Scientist: The target is a bacterial molybdenum cofactor carrier, or possibly one domain of it: MLKKIISGGQTEAEQAALDIAIKLGIPHGGWIPKGRITETGALPERFELKEMSSESYSECIRQNVMDASGTLIISYGRLTGDLDSARKATLRYGRQMLGIDLDQMDDIKAALLLKDWIHLYRIEVMFVIGQNGPFARNQTENIIEGALTMGAV

The starting design is a 63-residue minibinder: SFVLILLDIFLHKQTKDREKRREYFKEFLERFREFKKKSGAKSEEEIQKALKEFFKIFVKENK

A model of the two together, with the target as the first chain:
């Protein structure tokens, strides 16, 4: 049973995950690098993220991975940069991983995969890291809400 | 969920436009959330029953 959604709040996808948690009454959180700056500016005040002592985003990713039971990676294409770092950290720390490539699947199929993954591996704390894209906010909202509202949470 | 599979099939028949399918899915989620709330469904069985019922309504309205 999912108990918490966390992210670094960096991208529209990562902030959408936190907003869906708030909408659905699920606890949210996560770690943000020192300075509380995101790719879209200062972190919105509604997000209750903890500030790292370091500006290092790689350390921030590792902390979020360690705090979670599983990592959801949302991409458009193959994993590069920070998404690949999150994949590697997830595997290194023995956490569950789900990669969703939105170039390859629609939101409904992604929501179905996510729902099944949460159930199968009993994911309680989900770390969401995601790439920006033209529809990243809407797609991430659809995927997470779809996964969580189609059964008892 | 079996209903999510059926919804995916239905929306692909409605349109080839991914953006339109995304908009339909968003509408489905928003309306199902309200439908579930009004029905009082809380158990897994109740939610699946509500989901099947709402799916039929949604399909009928969007044929």
């Amino acid at each position: 049973m999912l108990k918490k959604i966390i992210s670094g709040g960096q991208t529209e996808a990562e902030q959408a995950a936190l907003d869906i948690a708030i909408k659905l009454g699920i606890p949210h959180g996560g770690w943000i690098p020192k300075g509380r700056i995101t790719e879209t500016g200062a972190l919105p005040e509604r997000f209750e993220l903890k500030e790292m002592s370091s500006e290092s985003y790689s350390e921030c990713i590792r902390q979020n991975v360690m705090d979670a039971s599983g990592t959801l990676i949302i991409s458009y294409g193959r994993l590069t940069g920070d998404l690949d770092s999150a994949r590697k950290a997830t595997l290194r720390y023995g956490r569950q991983m789900l990669g969703i490539d939105l170039d390859q699947m629609d939101d409904i199929k992604a929501a179905l995969l996510l729902k099944d993954w949460i159930h199968l591996y009993r994911i309680e704390v989900m770390f969401v890291i995601g790439q920006n894209g033209p529809f990243a906010r809407n797609q991430t909202e659809n995927i997470i809400e779809g996964a969580l509202t189609m059964g008892a949470v | 969920s079996f209903v999510l599979i059926l919804l995916d099939i239905f929306l692909h028949k409605q349109t080839k436009d991914r953006e339109k399918r995304r908009e339909y899915f968003k509408e489905f989620l928003e309306r199902f959330r309200e439908f579930k709330k009004k029905s009082g469904a809380k158990s897994e069985e109740e939610i699946q029953k509500a989901l099947k019922e709402f799916f039929k309504i949604f399909v009928k309205e969007n044929k």

Where do they meet?

Colleague: The binder's three helices cover target helices bearing I108, A111, L112, N138 and N142, along with loops carrying D106, F135 and M150. All the structures and binding effects here are computed, and would need experiments to confirm them. Each mutant is compared with the parent sequence, meaning the best design so far.

Scientist: Take K to S at position 26, in the binder's second helix. The lysine only grazes the target's N138, E141 and N142. Does the swap raise binding?

Colleague: It's predicted to, and this mutant becomes the parent sequence. Serine hydrogen-bonds to N138 and N142. Its short side chain probably holds a hydroxyl within their reach, where the long, flexible lysine contributed little.

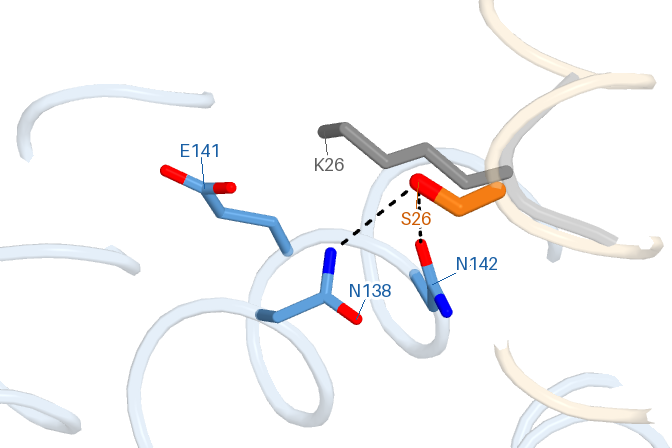
K to S at binder position 26 beside target N138, E141 and N142, with the old side chain gray, the new one orange and target residues blue. In every panel, a dashed line is a polar contact in that particular model; some don't hold up in repeat predictions, and the text doesn't count them.

Scientist: In the first helix, L4 touches the target's I108, A111, L112 and M150, and L7 touches I108. What do L to F at position 4 and L to M at position 7 do to the interaction?

Colleague: They tighten it in the model, and both are carried forward. F4 lies against A111, L112, K115 and M150, while M7 keeps the I108 contact. The ring may fill that largely hydrophobic patch better, but this mutant can't apportion the credit.

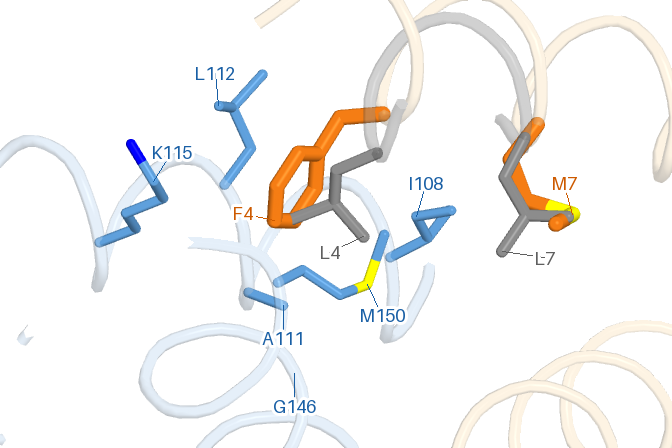
L to F at position 4 and L to M at position 7, with target I108, A111, L112, K115 and M150.

Scientist: R22 touches the target's F135, N138 and Q139, and S26 bonds to N138 and N142. How does a mutant with R to Y at position 22 and S to F at position 26 rank?

Colleague: Far below the parent sequence in predicted binding. No reliable bound arrangement emerges, so there are no new contacts to read. Two rings may crowd this polar surface, though either swap could be responsible.

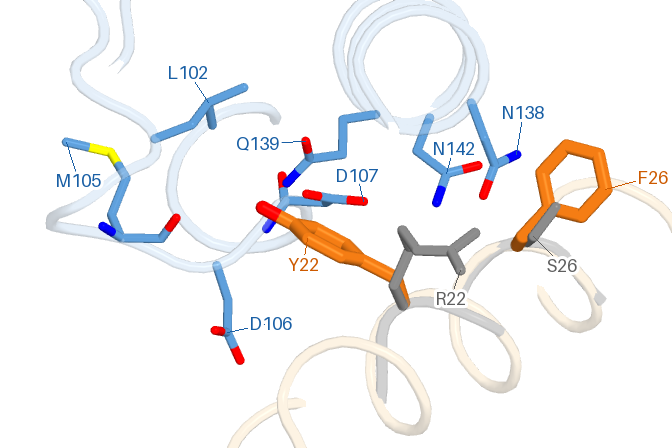
R to Y at position 22 and S to F at position 26, overlaid on the parent's pose near target D107, N138, Q139 and N142.

Scientist: L29, in the second helix, rests on the target's N142, E145, G146 and M150. Up, down or flat after L to F at position 29?

Colleague: Sharply down, by prediction. Phenylalanine keeps the other partners but misses M150, and the binder's R18 loses its bonds to the backbone of target L102 and M105. The ring may be too bulky to lie close against that helix.

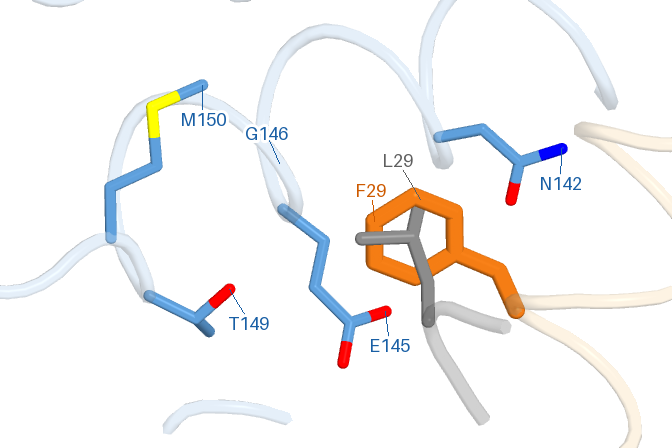
L to F at position 29, with target N142, E145, G146 and M150.

Scientist: The binder's R21 forms a salt bridge with the target's D106. Which way does binding move with R to N at position 21?

Colleague: Steeply downward in the model. Asparagine finds no lasting partner, and the binder's R18 loses its own bridge to D106. That aspartate seems to need long, positive side chains, and asparagine has neither the reach nor the charge.

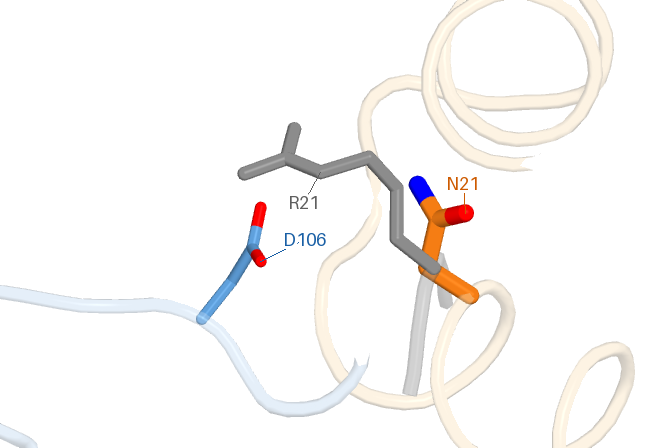
R to N at position 21, with target D106.

Scientist: F4 sits against the target's A111, L112, K115 and M150. Does F to L at position 4, keeping M7, raise binding?

Colleague: No, predicted binding falls. Leucine touches the same residues, perhaps less fully, while the binder's F32 loses M150. Since only position 4 changes, this suggests phenylalanine contributed to the earlier paired gain.

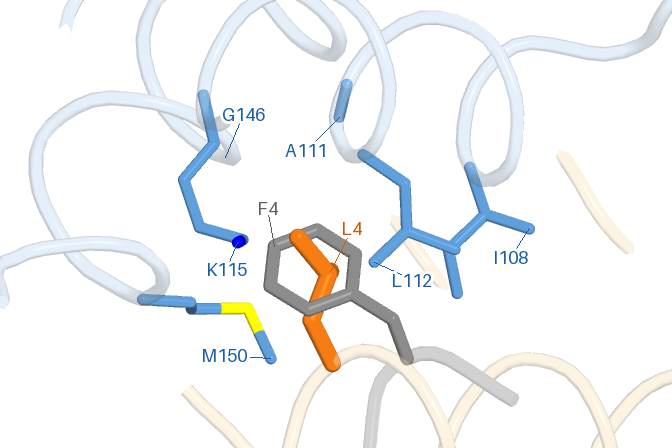
F to L at position 4, with target A111, L112, K115 and M150.

Scientist: F25, in the second helix, contacts the target's D107, I108, A111, N142 and M150. L51, in the third, touches M150. What do F to V at position 25 and L to Q at position 51 do together?

Colleague: They greatly loosen the modelled interaction. Valine reaches only N142. Glutamine still touches M150 and adds a hydrogen bond to the target's G151 backbone. Both swaps remove hydrophobic surface, so either could be costly.

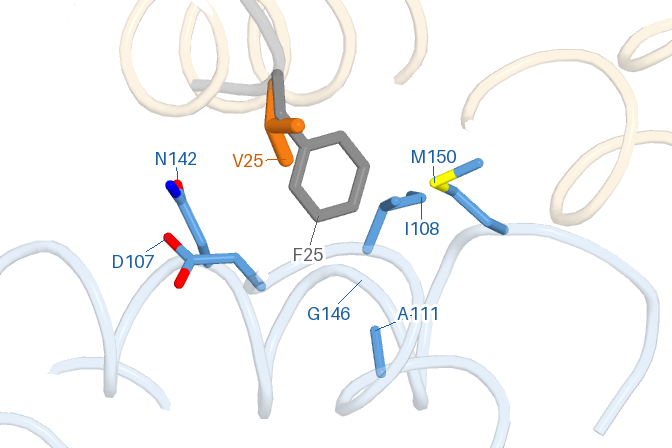
F to V at position 25, with target D107, I108, A111, N142 and M150.

Scientist: With that same F25 reaching from target D107 to M150, how does F to Y at position 25 rank?

Colleague: Far below the parent sequence, according to the prediction. Tyrosine hydrogen-bonds to the backbone of N142 but loses A111, and the binder's R22 loses its backbone bond to N142. There may be too little room for the added hydroxyl.

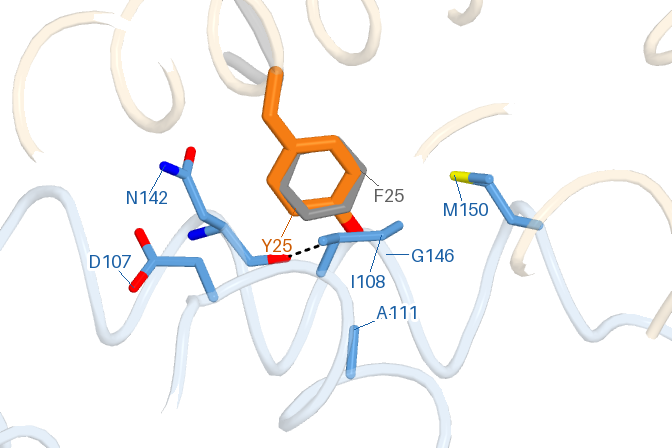
F to Y at position 25, with target D107, I108, A111, N142 and M150.

Scientist: F28, also in the second helix, touches just the target's M150. Up, down or flat after F to L at position 28?

Colleague: Far down in the prediction, with no trustworthy placement of the binder. The ring might both enclose M150 and brace the binder's helices, but without a dependable structure that is speculation.

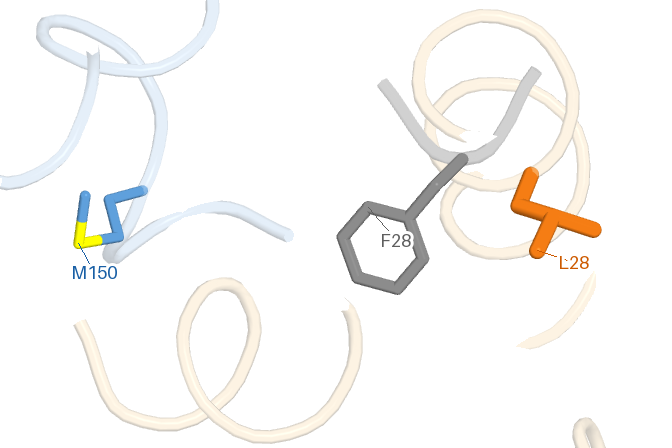
F to L at position 28, with target M150.

Scientist: R22 lies along the target's F135, N138 and Q139, bonding to N138 and, through its backbone, to N142. Which way does binding move with R to S at position 22?

Colleague: Upward in the model, making this the new parent sequence. Serine keeps the backbone bond to N142 and hydrogen-bonds to the target's D107. It gives up arginine's broader contact, but a compact polar residue may fit better and cost less to hold still.

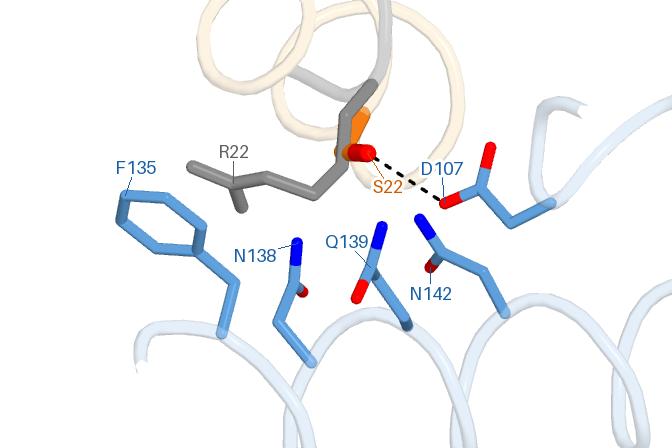
R to S at position 22, with target D107, F135, N138, Q139 and N142.

Scientist: In this parent, F25 still touches the target's D107, I108, A111, N142 and M150. Does F to S at position 25 raise binding?

Colleague: No, it's expected to lower it. Serine touches only I108, probably leaving the ring's space unfilled. The drop is smaller than tyrosine's, although the parents differ. Together they suggest a site closely matched to phenylalanine.

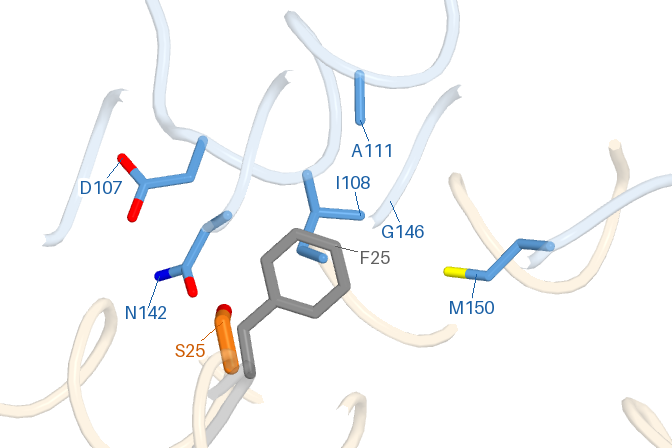
F to S at position 25, with target D107, I108, A111, N142 and M150.

Scientist: E19, early in the second helix, leans on the target's F135. What does E to R at position 19 do to the interaction?

Colleague: Nothing notable is predicted, so the parent sequence stays. Arginine leans on F135 too. The contact probably relies on the carbon stretch both side chains share, with charge mattering little.

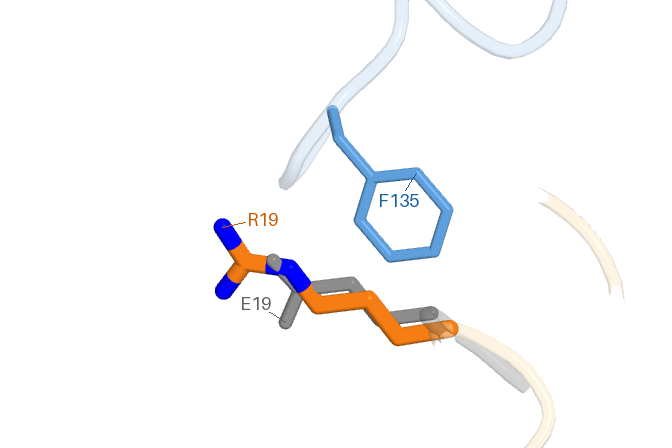
E to R at position 19, with target F135.

Scientist: The binder's F32 and L51 both touch the target's M150. How does a mutant with F to N at position 32 and L to Q at position 51 rank?

Colleague: Far below the parent in computed binding. Asparagine merely brushes the target's T149, and glutamine bonds to the backbone of T149 and G151. Neither rests on M150 now. Those bonds apparently can't replace its hydrophobic cover, though the swaps' shares are unclear.

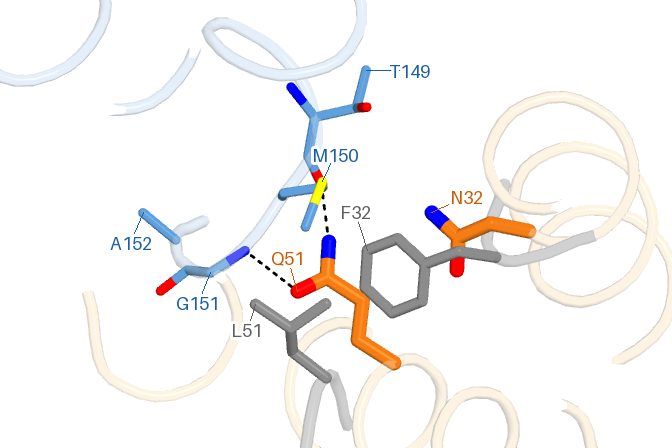
F to N at position 32 and L to Q at position 51, with target T149, M150 and G151.

Scientist: With S22 in place, F4 touches the target's A111, L112, K115, G146 and M150. Up, down or flat after F to L at position 4?

Colleague: Down again, the model says. Leucine contacts I108, L112 and M150, and the binder's S26 loses its bonds to target N138 and N142. Both parents favor the ring, perhaps because its breadth helps seat the whole binder.

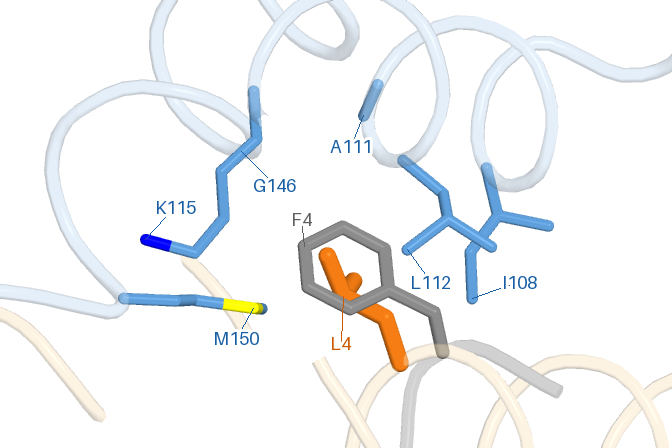
F to L at position 4, with target I108, A111, L112, K115, G146 and M150.

Scientist: Consider L51 by itself, resting on the target's M150. Which way does binding move with L to Q at position 51?

Colleague: Strongly downward, by prediction. Glutamine still touches M150, but the binder's F25 no longer does, and S26 loses its bonds to the target asparagines. A polar amide probably disturbs the hydrophobic cluster. This swap could explain much of the loss in the earlier pairs containing it.

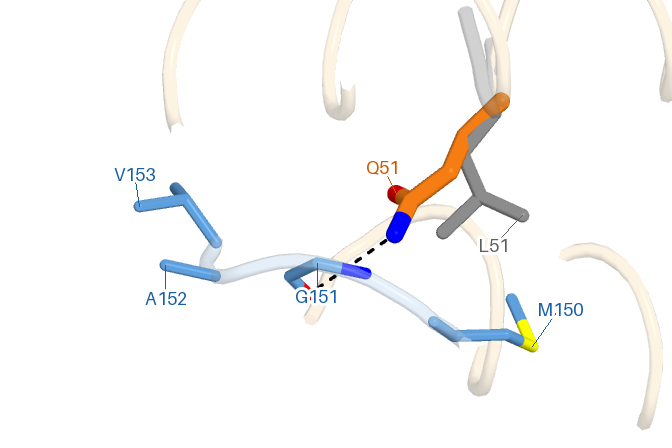
L to Q at position 51, with target M150, G151 and A152.

Scientist: L29 still contacts the target's N142, E145, G146 and M150. Does L to I at position 29 raise binding?

Colleague: No, predicted binding is flat, and leucine stays. Isoleucine misses M150 but keeps the rest, while the binder's F32 and R33 pick up target T149. Phenylalanine missed M150 too, so its much poorer result more likely reflects bulk or shape.

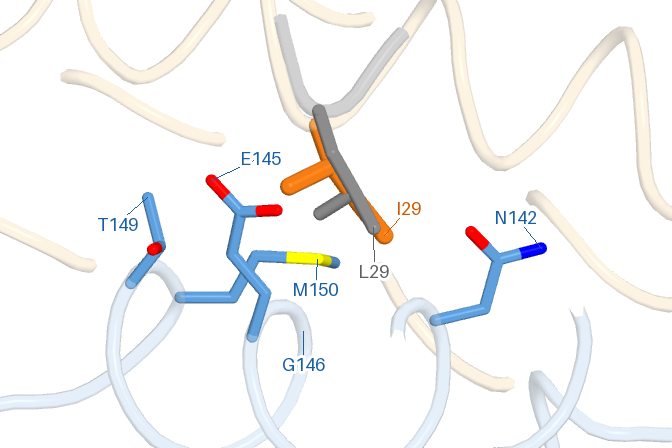
L to I at position 29, with target N142, E145, G146, T149 and M150.

Scientist: E19 touches the target's F135, and L51 its M150. What does combining E to R at position 19 with L to Q at position 51 do?

Colleague: It loosens the predicted interaction. Arginine keeps F135, and glutamine touches M150 and bonds to its backbone, while the binder's Q48 loses that bond. The single swaps point to glutamine as the cause. The contacts don't clearly explain why the loss is milder than with glutamine alone.

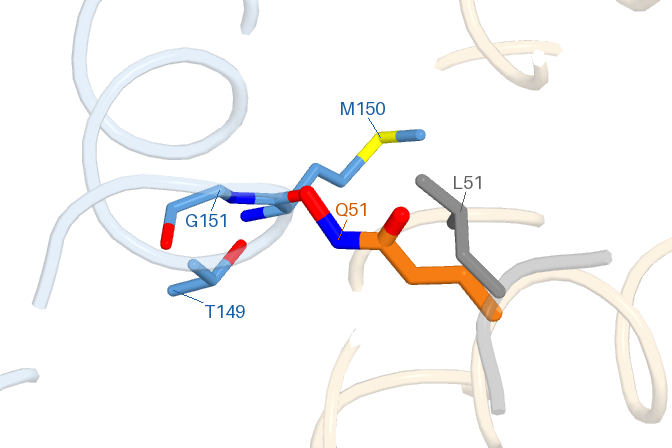
L to Q at position 51, with target T149, M150 and G151.

Scientist: F2, in the binder's first helix, has no consistent contact with the target. How does F to K at position 2 rank?

Colleague: Level with the parent sequence in the model, so it isn't adopted. Lysine makes no lasting contact either, which probably explains why such a different side chain is tolerated.

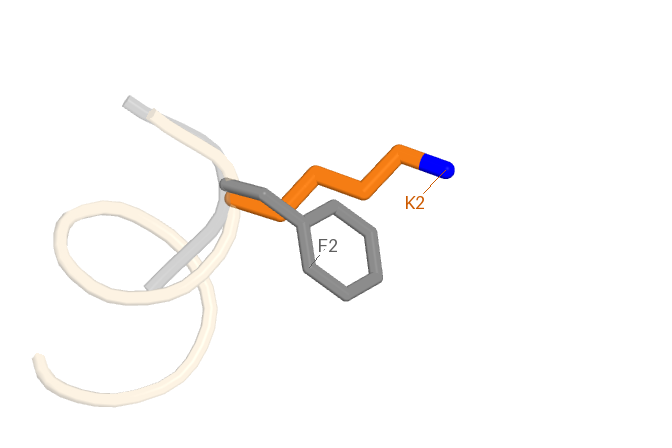
F to K at position 2, with no target residue close enough to draw.

Scientist: Which design comes out best overall?

Colleague: The one with L to F at position 4, L to M at 7, R to S at 22 and K to S at 26. Its predicted binding is far better than the start's, and its interface is modelled with confidence: SFVFILMDIFLHKQTKDREKRSEYFSEFLERFREFKKKSGAKSEEEIQKALKEFFKIFVKENK

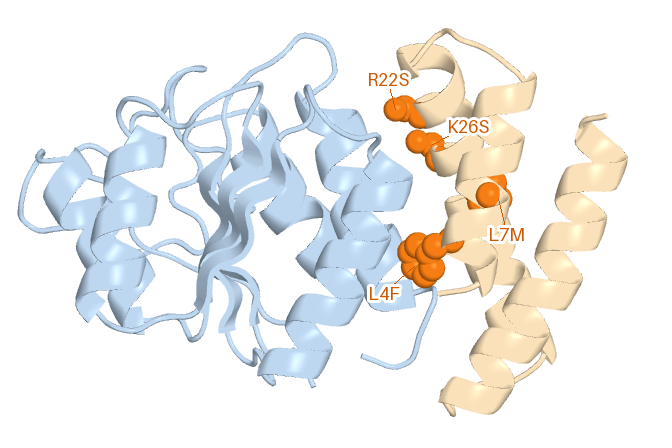
The final complex, with the target pale blue, the binder pale orange and side chains that differ from the start shown as orange spheres.

Scientist: So what does this target want from a binder?

Colleague: The predictions favor hydrophobic cover around the target's M150 and the nearby A111 and L112. That means phenylalanine at binder positions 4, 25 and 28, leucine at 51, and leucine or isoleucine at 29. F32 and M7 add contacts, though neither was changed alone.

On the polar side, they favor arginine at binder position 21, joining R18 against the target's D106, and small hydrogen-bonding serines at 22 and 26, facing its D107, N138 and N142. Positions 2 and 19 appear tolerant.

They argue against shrinking the rings at 4, 25 and 28, adding a hydroxyl to the ring at 25, putting a ring at 29 or at both 22 and 26, and giving up the arginine at 21. They also disfavor glutamine at 51, even when it gains hydrogen bonds to the target's backbone.